# Nanobody substitutions at the surface of a mitomycin resistance protein

The starting design was a 120-residue nanobody (VHH) modelled against a mostly helical face of a bacterial mitomycin resistance protein. All structures and binding effects described here were computed, not measured.

Target sequence: MNPTKVCRTRLYTLTDLPNIGEAMAEDLRLLGYETPQDITGSDPVIMYEMLCAVTGVRQDLCVIDVFWSVTDFLAGQPAQPWWNYTGQRKAYLNEMAKLR

Starting nanobody: EVQLVESGGGLVQPGGSLTLSCAASGFTFIVSIMAWYRQAPGKKRELVAGVNLSGRTTYMDSVKGRFTISRDNAKNSVYLQMNSLRAEDTAVYYCAAAEIINPDYMDFYWGQGTLVTVSS

Folding the sequences together gives this model.
């Protein structure tokens, strides 16, 4: 759903979540998520890893940004476009790569 | 050579417990997200539990409160404590890793799996 249309009191199906269309909702079902509440407390980078693992396909890293927009929203943050998360995802992966 | 070696699978009665272990080598463990997956006959492979670099965990709903994932960075190992086991937990359990290589790339590794059978 477009983040500007998301209603926190009407979260019934996965497509009610910000940035989640029907294709991404199917991907979330592959991960074992049936309802928006099932995603609460999940880590967006682990969700990305799962999707790559289950599909056998290396997904675009922007999928992390979509998942992060969802997990932040479920944690009480405003619904936002997924591209607002790209900077923090790159910063996170850069910091983790430095531990090498 | 990357290796993920699972152990601890076996036959257990309903309500019983098992601990799965995964010993990792050949990659940088401390920059890796570690996970356990399972696949039952005729079913899709599914995430059971995952743990990131900082120790934050994720669980599928059906195992929450029964299973605990943990990691030991000193031993390059990840564990799955499985309690209150049920018949529906019967599956091959796979250890998996996602190694952060650089800001634009992660690599993925799988173990061979260990069978867990929950049966009376």
């Amino acid at each position: 759903m477009n983040p500007t249309k998301v209603c926190r009191t009407r979260l019934y199906t996965l497509t009610d979540l910000p940035n989640i269309g029907e294709a991404m909702a199917e991907d979330l079902r592959l991960l074992g998520y049936e309802t928006p509440q099932d995603i609460t407390g999940s880590d967006p980078v682990i969700m990305y890893e799962m999707l790559c693992a289950v599909t056998g396909v290396r997904q675009d890293l922007c999928v992390i940004d979509v998942f992060w927009s969802v997990t932040d929203f479920l944690a009480g943050q405003p619904a936002q476009p997924w591209w607002n998360y790209t900077g923090q995802r790159k910063a996170y992966l850069n910091e983790m790569a430095k531990l090498r | 050579e990357v290796q993920l070696v699972e152990s601890g699978g076996g036959l257990v009665q309903p309500g019983g417990s098992l601990t799965l272990s995964c010993a990792a080598s050949g990659f940088t463990f401390i920059v890796s997200i570690m996970a356990w997956y399972r696949q039952a006959p005729g079913k899709k492979r599914e995430l059971v539990a995952g743990v990131n670099l900082s120790g934050r965990t994720t669980y599928m709903d059906s195992v929450k409160g029964r299973f605990t994932i943990s990691r030991d960075n000193a031993k390059n190992s990840v564990y799955l404590q499985m309690n209150s086991l049920r018949a529906e937990d019967t599956a091959v359990y796979y250890c998996a890793a996602a190694e952060i290589i650089n800001p634009d790339y992660m690599d993925f590794y799988w173990g061979q799996g260990t069978l867990v059978t929950v049966s009376s």

Residues are numbered sequentially along each chain, not by an antibody scheme. CDR1 lay against target M96, L99 and R100 and reached across to V45 and I46. CDR2 sat mainly over target S42, D43 and I46, while CDR3 stretched from target Y48, E49 and R58 to the helix carrying L93 and A97. Framework residues Y37, L47 and W110 of the binder covered target M50 and A53. Each round made one substitution in the parent, meaning the best design up to that point.

## CDR2, CDR1 and the surface around target I46 and Y92

Round 1 made S54D in CDR2, where the serine had no lasting contact with the target. Predicted binding was higher, and the variant became the parent. The aspartate only grazed target Y92, but binder N52 gained a hydrogen bond to that tyrosine and binder M106 met target L93. The benefit may have come through these neighbouring adjustments.

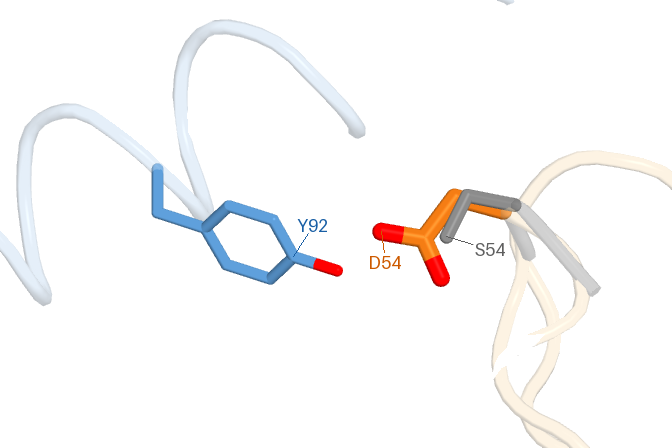
S54D beside target Y92, with the old side chain in gray, the new one in orange and the target in blue. The close-ups each come from a single predicted structure, whose polar contacts are dashed; the discussion ignores those that don't recur across predictions.

Round 2 tested I33M in CDR1, at an isoleucine that rested on target V45. With methionine in place, the binder was expected to bind worse, and the parent stood. The longer side chain reached target I46 and E49 as well as V45. Its extra reach perhaps failed to repay the cost of ordering a flexible chain where a compact, branched one had been.

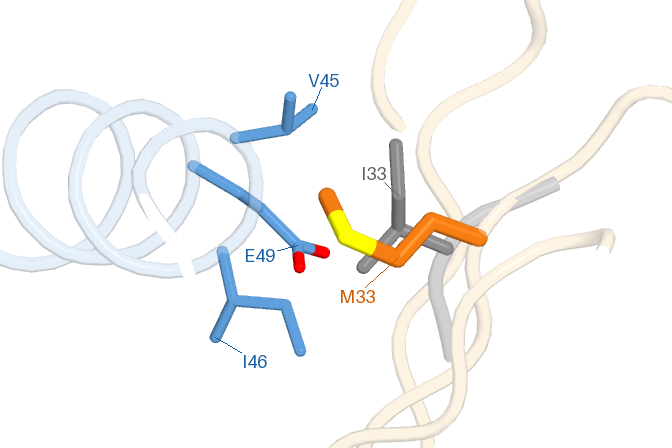
I33M with target V45, I46 and E49.

Round 3 introduced G50D at a CDR2 glycine that lightly brushed target I46. The modelled complex was far looser than the parent's, so glycine stayed. The aspartate pressed against I46 and binder P103 met target K90, but binder T58 lost its hold on target S42 and the D43 backbone. A carboxylate was probably costly to bury against a hydrophobic side chain, and its bulk may have displaced the neighbouring strand.

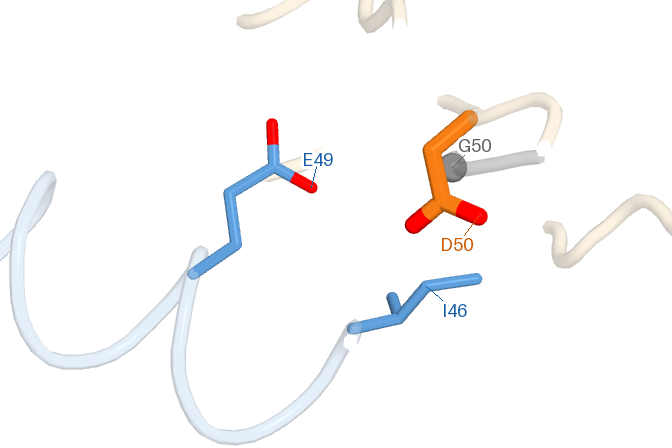
G50D with target I46 and E49.

Round 4 evaluated T58Q in CDR2, where threonine touched target S42 and I46 and hydrogen bonded to the backbone of target D43. The result was a tighter predicted binder, and it was carried forward. Glutamine preserved those contacts and added a hydrogen bond to target Y33, although binder M106 left target L93. Its longer, neutral side chain apparently reached a partner that threonine could not.

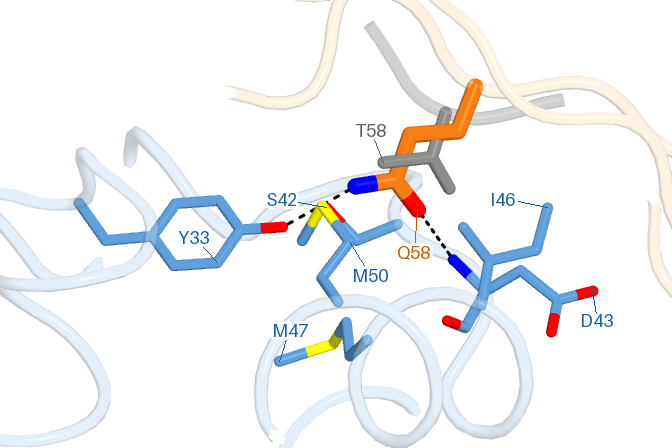
T58Q among target Y33, S42, D43, I46, M47 and M50.

## The target loops bearing R58, Y33 and R100

Round 5 placed Y105H in CDR3, replacing a tyrosine that lay against target R58 and hydrogen bonded to it. The substitution was predicted to disfavor complex formation and was dropped. Histidine made only glancing contact with target R58 and L61. Its smaller, more polar ring likely gave the arginine less surface to lean on.

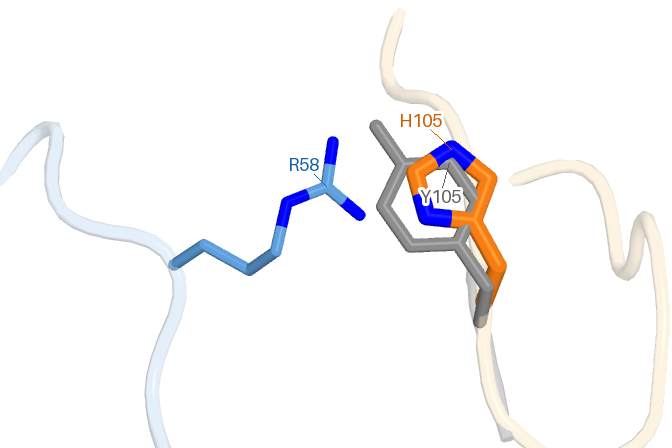
Y105H beside target R58.

Round 6 made Q58K, exchanging the binder glutamine that linked target Y33, S42, I46 and the D43 backbone. Carrying lysine, the nanobody was computed to be a weaker binder, and glutamine was retained. Lysine still hydrogen bonded to Y33 and lay along target Y33, I46 and M50, but no longer engaged S42 or D43. An amide can both donate and accept hydrogen bonds, which may suit this site better than an amine that only donates.

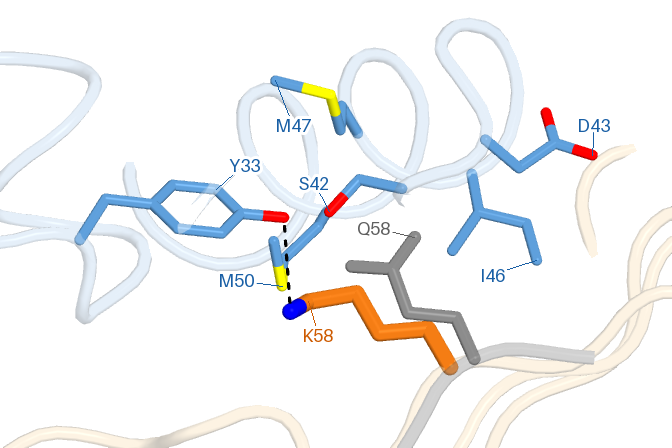
Q58K among target Y33, S42, D43, I46, M47 and M50.

Round 7 tried V31Y in CDR1, where valine sat against target L99 and R100. Predicted binding was much lower, and the parent was unchanged. Tyrosine touched both residues and hydrogen bonded to their backbones, and binder D104 gained a salt bridge with target K90. However, binder T28 lost its packing against target R100, as did binder I100 against target A97. The large ring seemed to make its contacts at the expense of its neighbours.

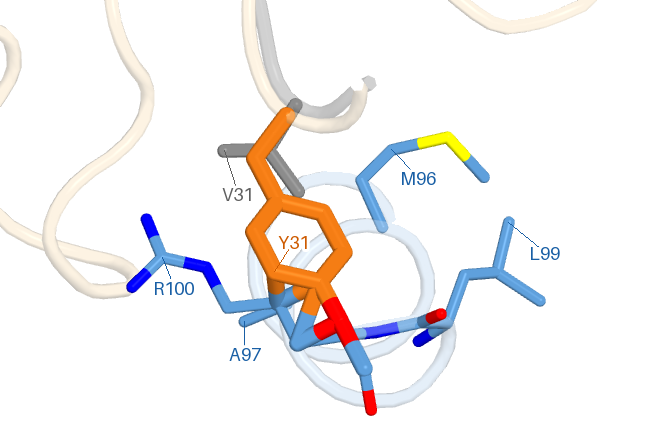
V31Y with target M96, A97, L99 and R100.

Round 8 put I101D into CDR3, at an isoleucine that only skimmed target A97 and R100. With this substitution, the binder was expected to bind far worse, and it was set aside. The aspartate formed a salt bridge with R100, while adjacent binder I100 came away from target A97. The ion pair may have been worth less than the lost hydrophobic contact and the cost of partly desolvating a charge.

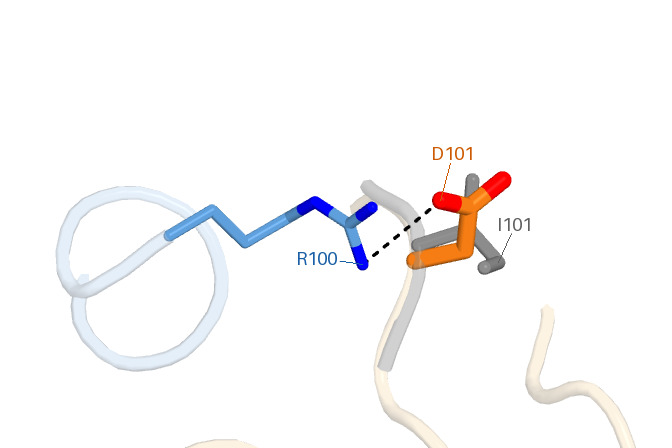
I101D beside target R100.

Round 9 tested Y105F, removing the hydroxyl from the binder tyrosine that both contacted and hydrogen bonded to target R58. The modelled complex was about as tight as before, so the parent kept its tyrosine. Phenylalanine stayed against R58 without the hydrogen bond. This suggested that the six-membered ring supplied most of the value at this position.

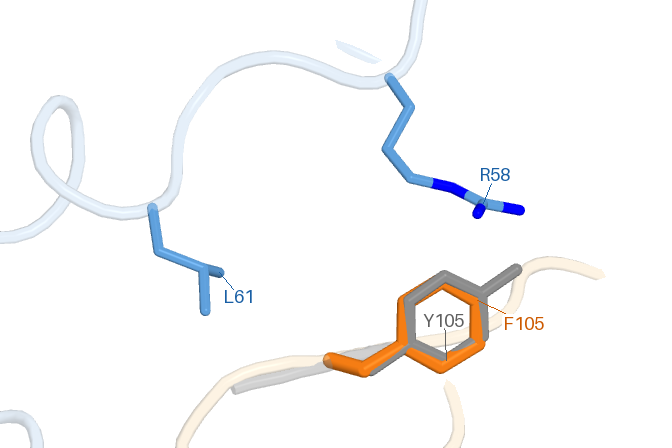
Y105F with target R58 and L61.

## The target helix through I46 and E49, and its flanking loops

Round 10 evaluated G50T at the CDR2 glycine lying just within reach of target I46. The variant was a far looser predicted binder and was not kept. Threonine settled against I46, and CDR3 picked up contacts with target K90 and Y48, but binder Y37 lost its hydrogen bond and packing with target E49. Since neutral threonine and charged aspartate both fared badly, lack of room was the likeliest shared cause.

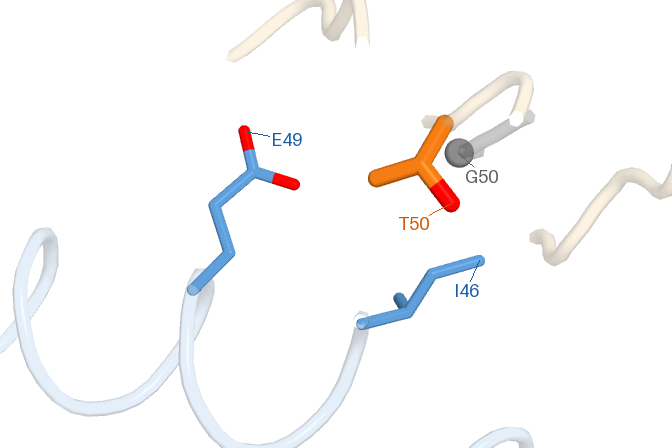
G50T with target I46 and E49.

Round 11 made F108W in CDR3, where phenylalanine nestled among target E49, C52 and R58. In the model the substitution disfavored complex formation, and phenylalanine stayed. Of those contacts, tryptophan kept only R58. The broader indole probably could not occupy the same niche against the helix.

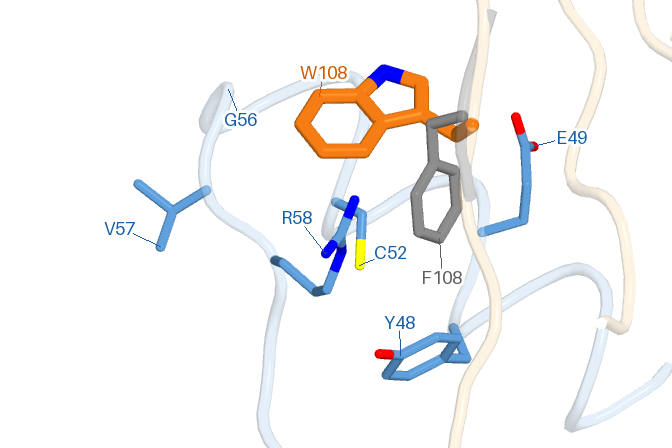
F108W among target Y48, E49, C52, G56, V57 and R58.

Round 12 introduced N52T in CDR2, replacing an asparagine that hydrogen bonded to target D43 and Y92 and touched target I46. Carrying threonine, the nanobody was predicted to be a much stronger binder, and it became the parent. Threonine kept the I46 contact but neither hydrogen bond, and binder D54 now bonded to Y92 instead. Binder T28 also gained a hydrogen bond to target R100, and binder I33 met target E49 as binder A98 left it. The compact, branched side chain may have let the loops seat better, since its own contacts did not explain so large a gain.

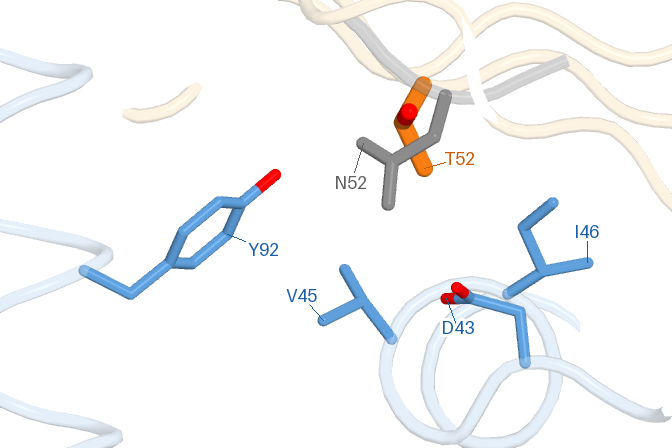
N52T with target D43, V45, I46 and Y92.

Round 13 tested Y105A, removing the CDR3 ring that lay on target R58 along with its hydrogen bond. Computed binding was far lower, and the variant was discarded. Alanine had only a faint contact with target L61. CDR1 also shifted: binder I30 gained target M96, A97 and R100, while binder T28 lost R100 and binder V31 lost target L99. Alongside histidine and phenylalanine, this pointed to a need for a full-sized aromatic ring against the arginine.

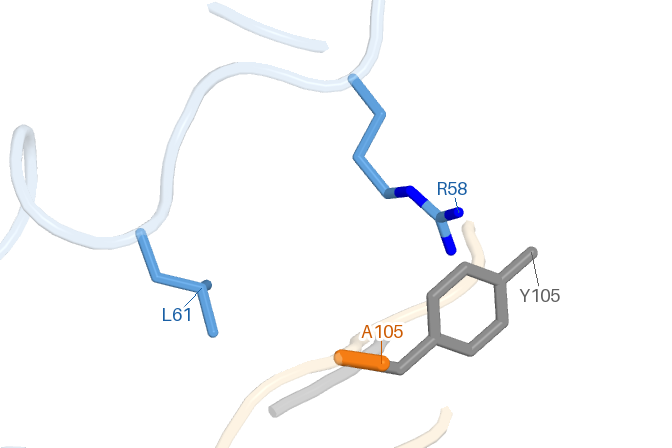
Y105A with target R58 and L61.

## CDR2 along target S42 and D43

Round 14 made R56K at the binder arginine that formed a salt bridge with target D43. With lysine there, the binder was expected to bind worse, so arginine remained. Lysine scarcely reached target D43 and I46. Binder T28 lost its hydrogen bond to target R100, and binder I33 parted from target E49. Positive charge alone seemed insufficient without the length and forked hydrogen-bonding group of arginine.

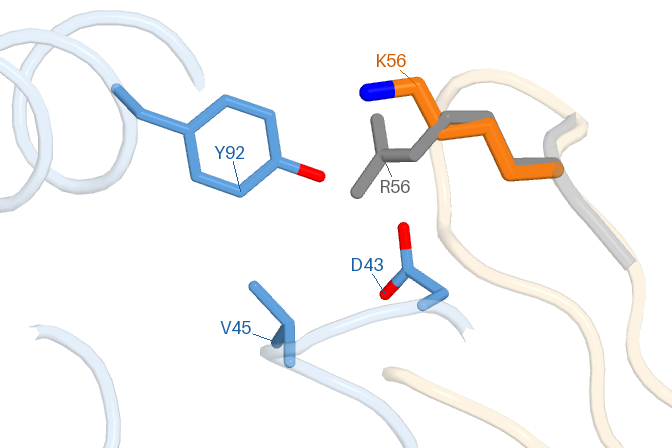
R56K with target D43, V45 and Y92.

Round 15 tried R56I at the same partner of target D43. The predicted complex was much looser than the parent's, and the substitution was rejected. Isoleucine touched D43 but could not pair with its charge, and binder I33 again lost target E49. Setting a hydrocarbon against the carboxylate plausibly explained why this cost more than lysine had.

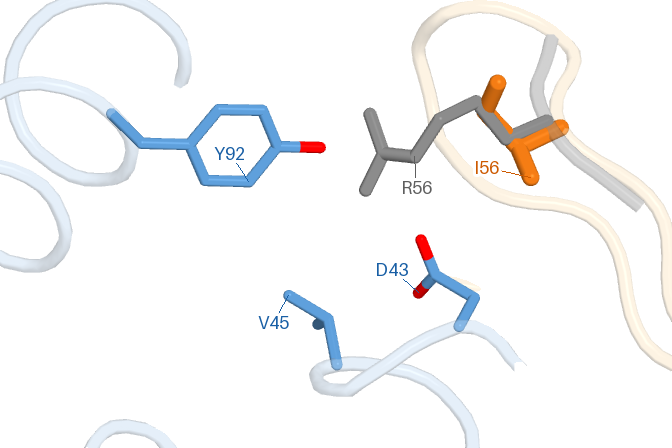
R56I with target D43, V45 and Y92.

Round 16 evaluated Q58K in the parent that now carried N52T. The binder glutamine still hydrogen bonded to target Y33 and the D43 backbone and touched target S42 and I46. The resulting binder was modelled as far looser and was not kept. This time lysine retained only I46. Also lost were binder T28's hydrogen bond to target R100 and the contacts of binder I33 and P103 with target E49 and L93, respectively. The heavier penalty suggested that this parent was less able to accommodate lysine.

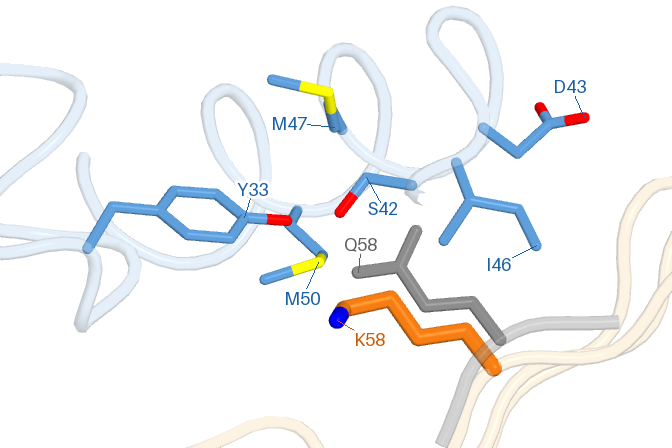
Q58K shown with target Y33, S42, D43, I46, M47 and M50.

## The hydrophobic patch at target M96 and L99

Round 17 introduced L53V in CDR2, where leucine leaned on target M96. The substitution was predicted to favor complex formation and was carried forward. Valine touched the same methionine, so the contacts offered no explanation. One possibility was that a shorter, β-branched residue held the loop more steadily.

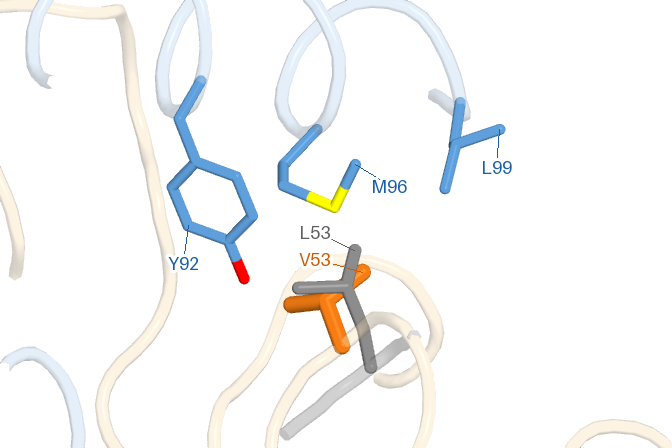
L53V with target Y92, M96 and L99.

Round 18 made V31L at the CDR1 valine resting on target L99 and R100. Carrying leucine, the nanobody was computed to be a far weaker binder, and valine stayed. Leucine kept both contacts and added target A97, while binder R56 gained a hydrogen bond to target Y92. Yet target R100 lost its hydrogen bond from binder T28 and its salt bridge with binder E99. As with tyrosine, extra bulk here appeared to disturb the arrangement around that arginine.

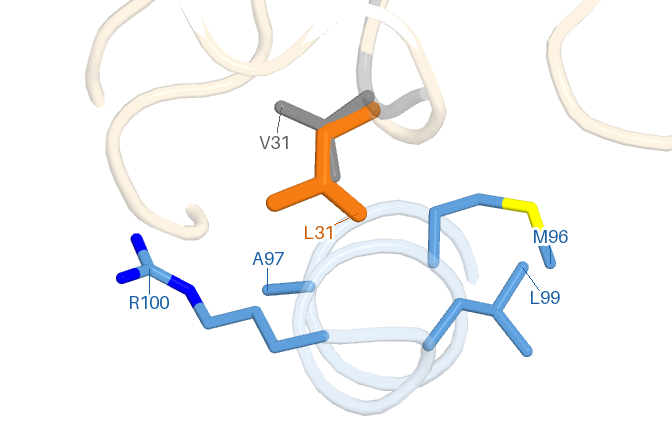
V31L with target M96, A97, L99 and R100.

## The interface as a whole

The best design was N52T+L53V+S54D+T58Q, with every retained substitution in CDR2. It was predicted to bind far better than the start, and its interface was modelled with confidence.

Final nanobody: EVQLVESGGGLVQPGGSLTLSCAASGFTFIVSIMAWYRQAPGKKRELVAGVTVDGRTQYMDSVKGRFTISRDNAKNSVYLQMNSLRAEDTAVYYCAAAEIINPDYMDFYWGQGTLVTVSS

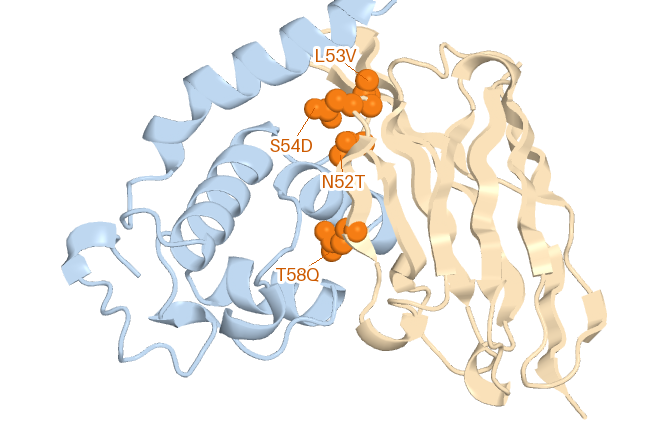
The final complex, with the target in pale blue, the binder in pale orange and the side chains that differ from the start as orange spheres.

In CDR2, the predictions favored compact, branched residues at binder positions 52 and 53, against target I46 and M96. Around them they favored polar side chains with suitable reach: aspartate at 54 for target Y92, arginine at 56 for target D43, and glutamine at 58 spanning target Y33 and the D43 backbone. In CDR3, they favored tyrosine or phenylalanine at 105 against target R58, and phenylalanine at 108 against target E49 and C52. Binder T28, E99 and I100 around target R100, and the framework residues over target M50 and A53, also made up the interface but were never varied.

The predictions argued against adding a side chain at binder G50, enlarging V31 or F108, replacing I33 with methionine, or shrinking the ring at 105. They also disfavored aspartate at binder 101, lysine at 56 or 58, and isoleucine at 56. A new contact often came at the price of existing ones, so the side chains predicted to suit this target were mostly those that fitted the available space and preserved the interactions around target D43, R58 and R100.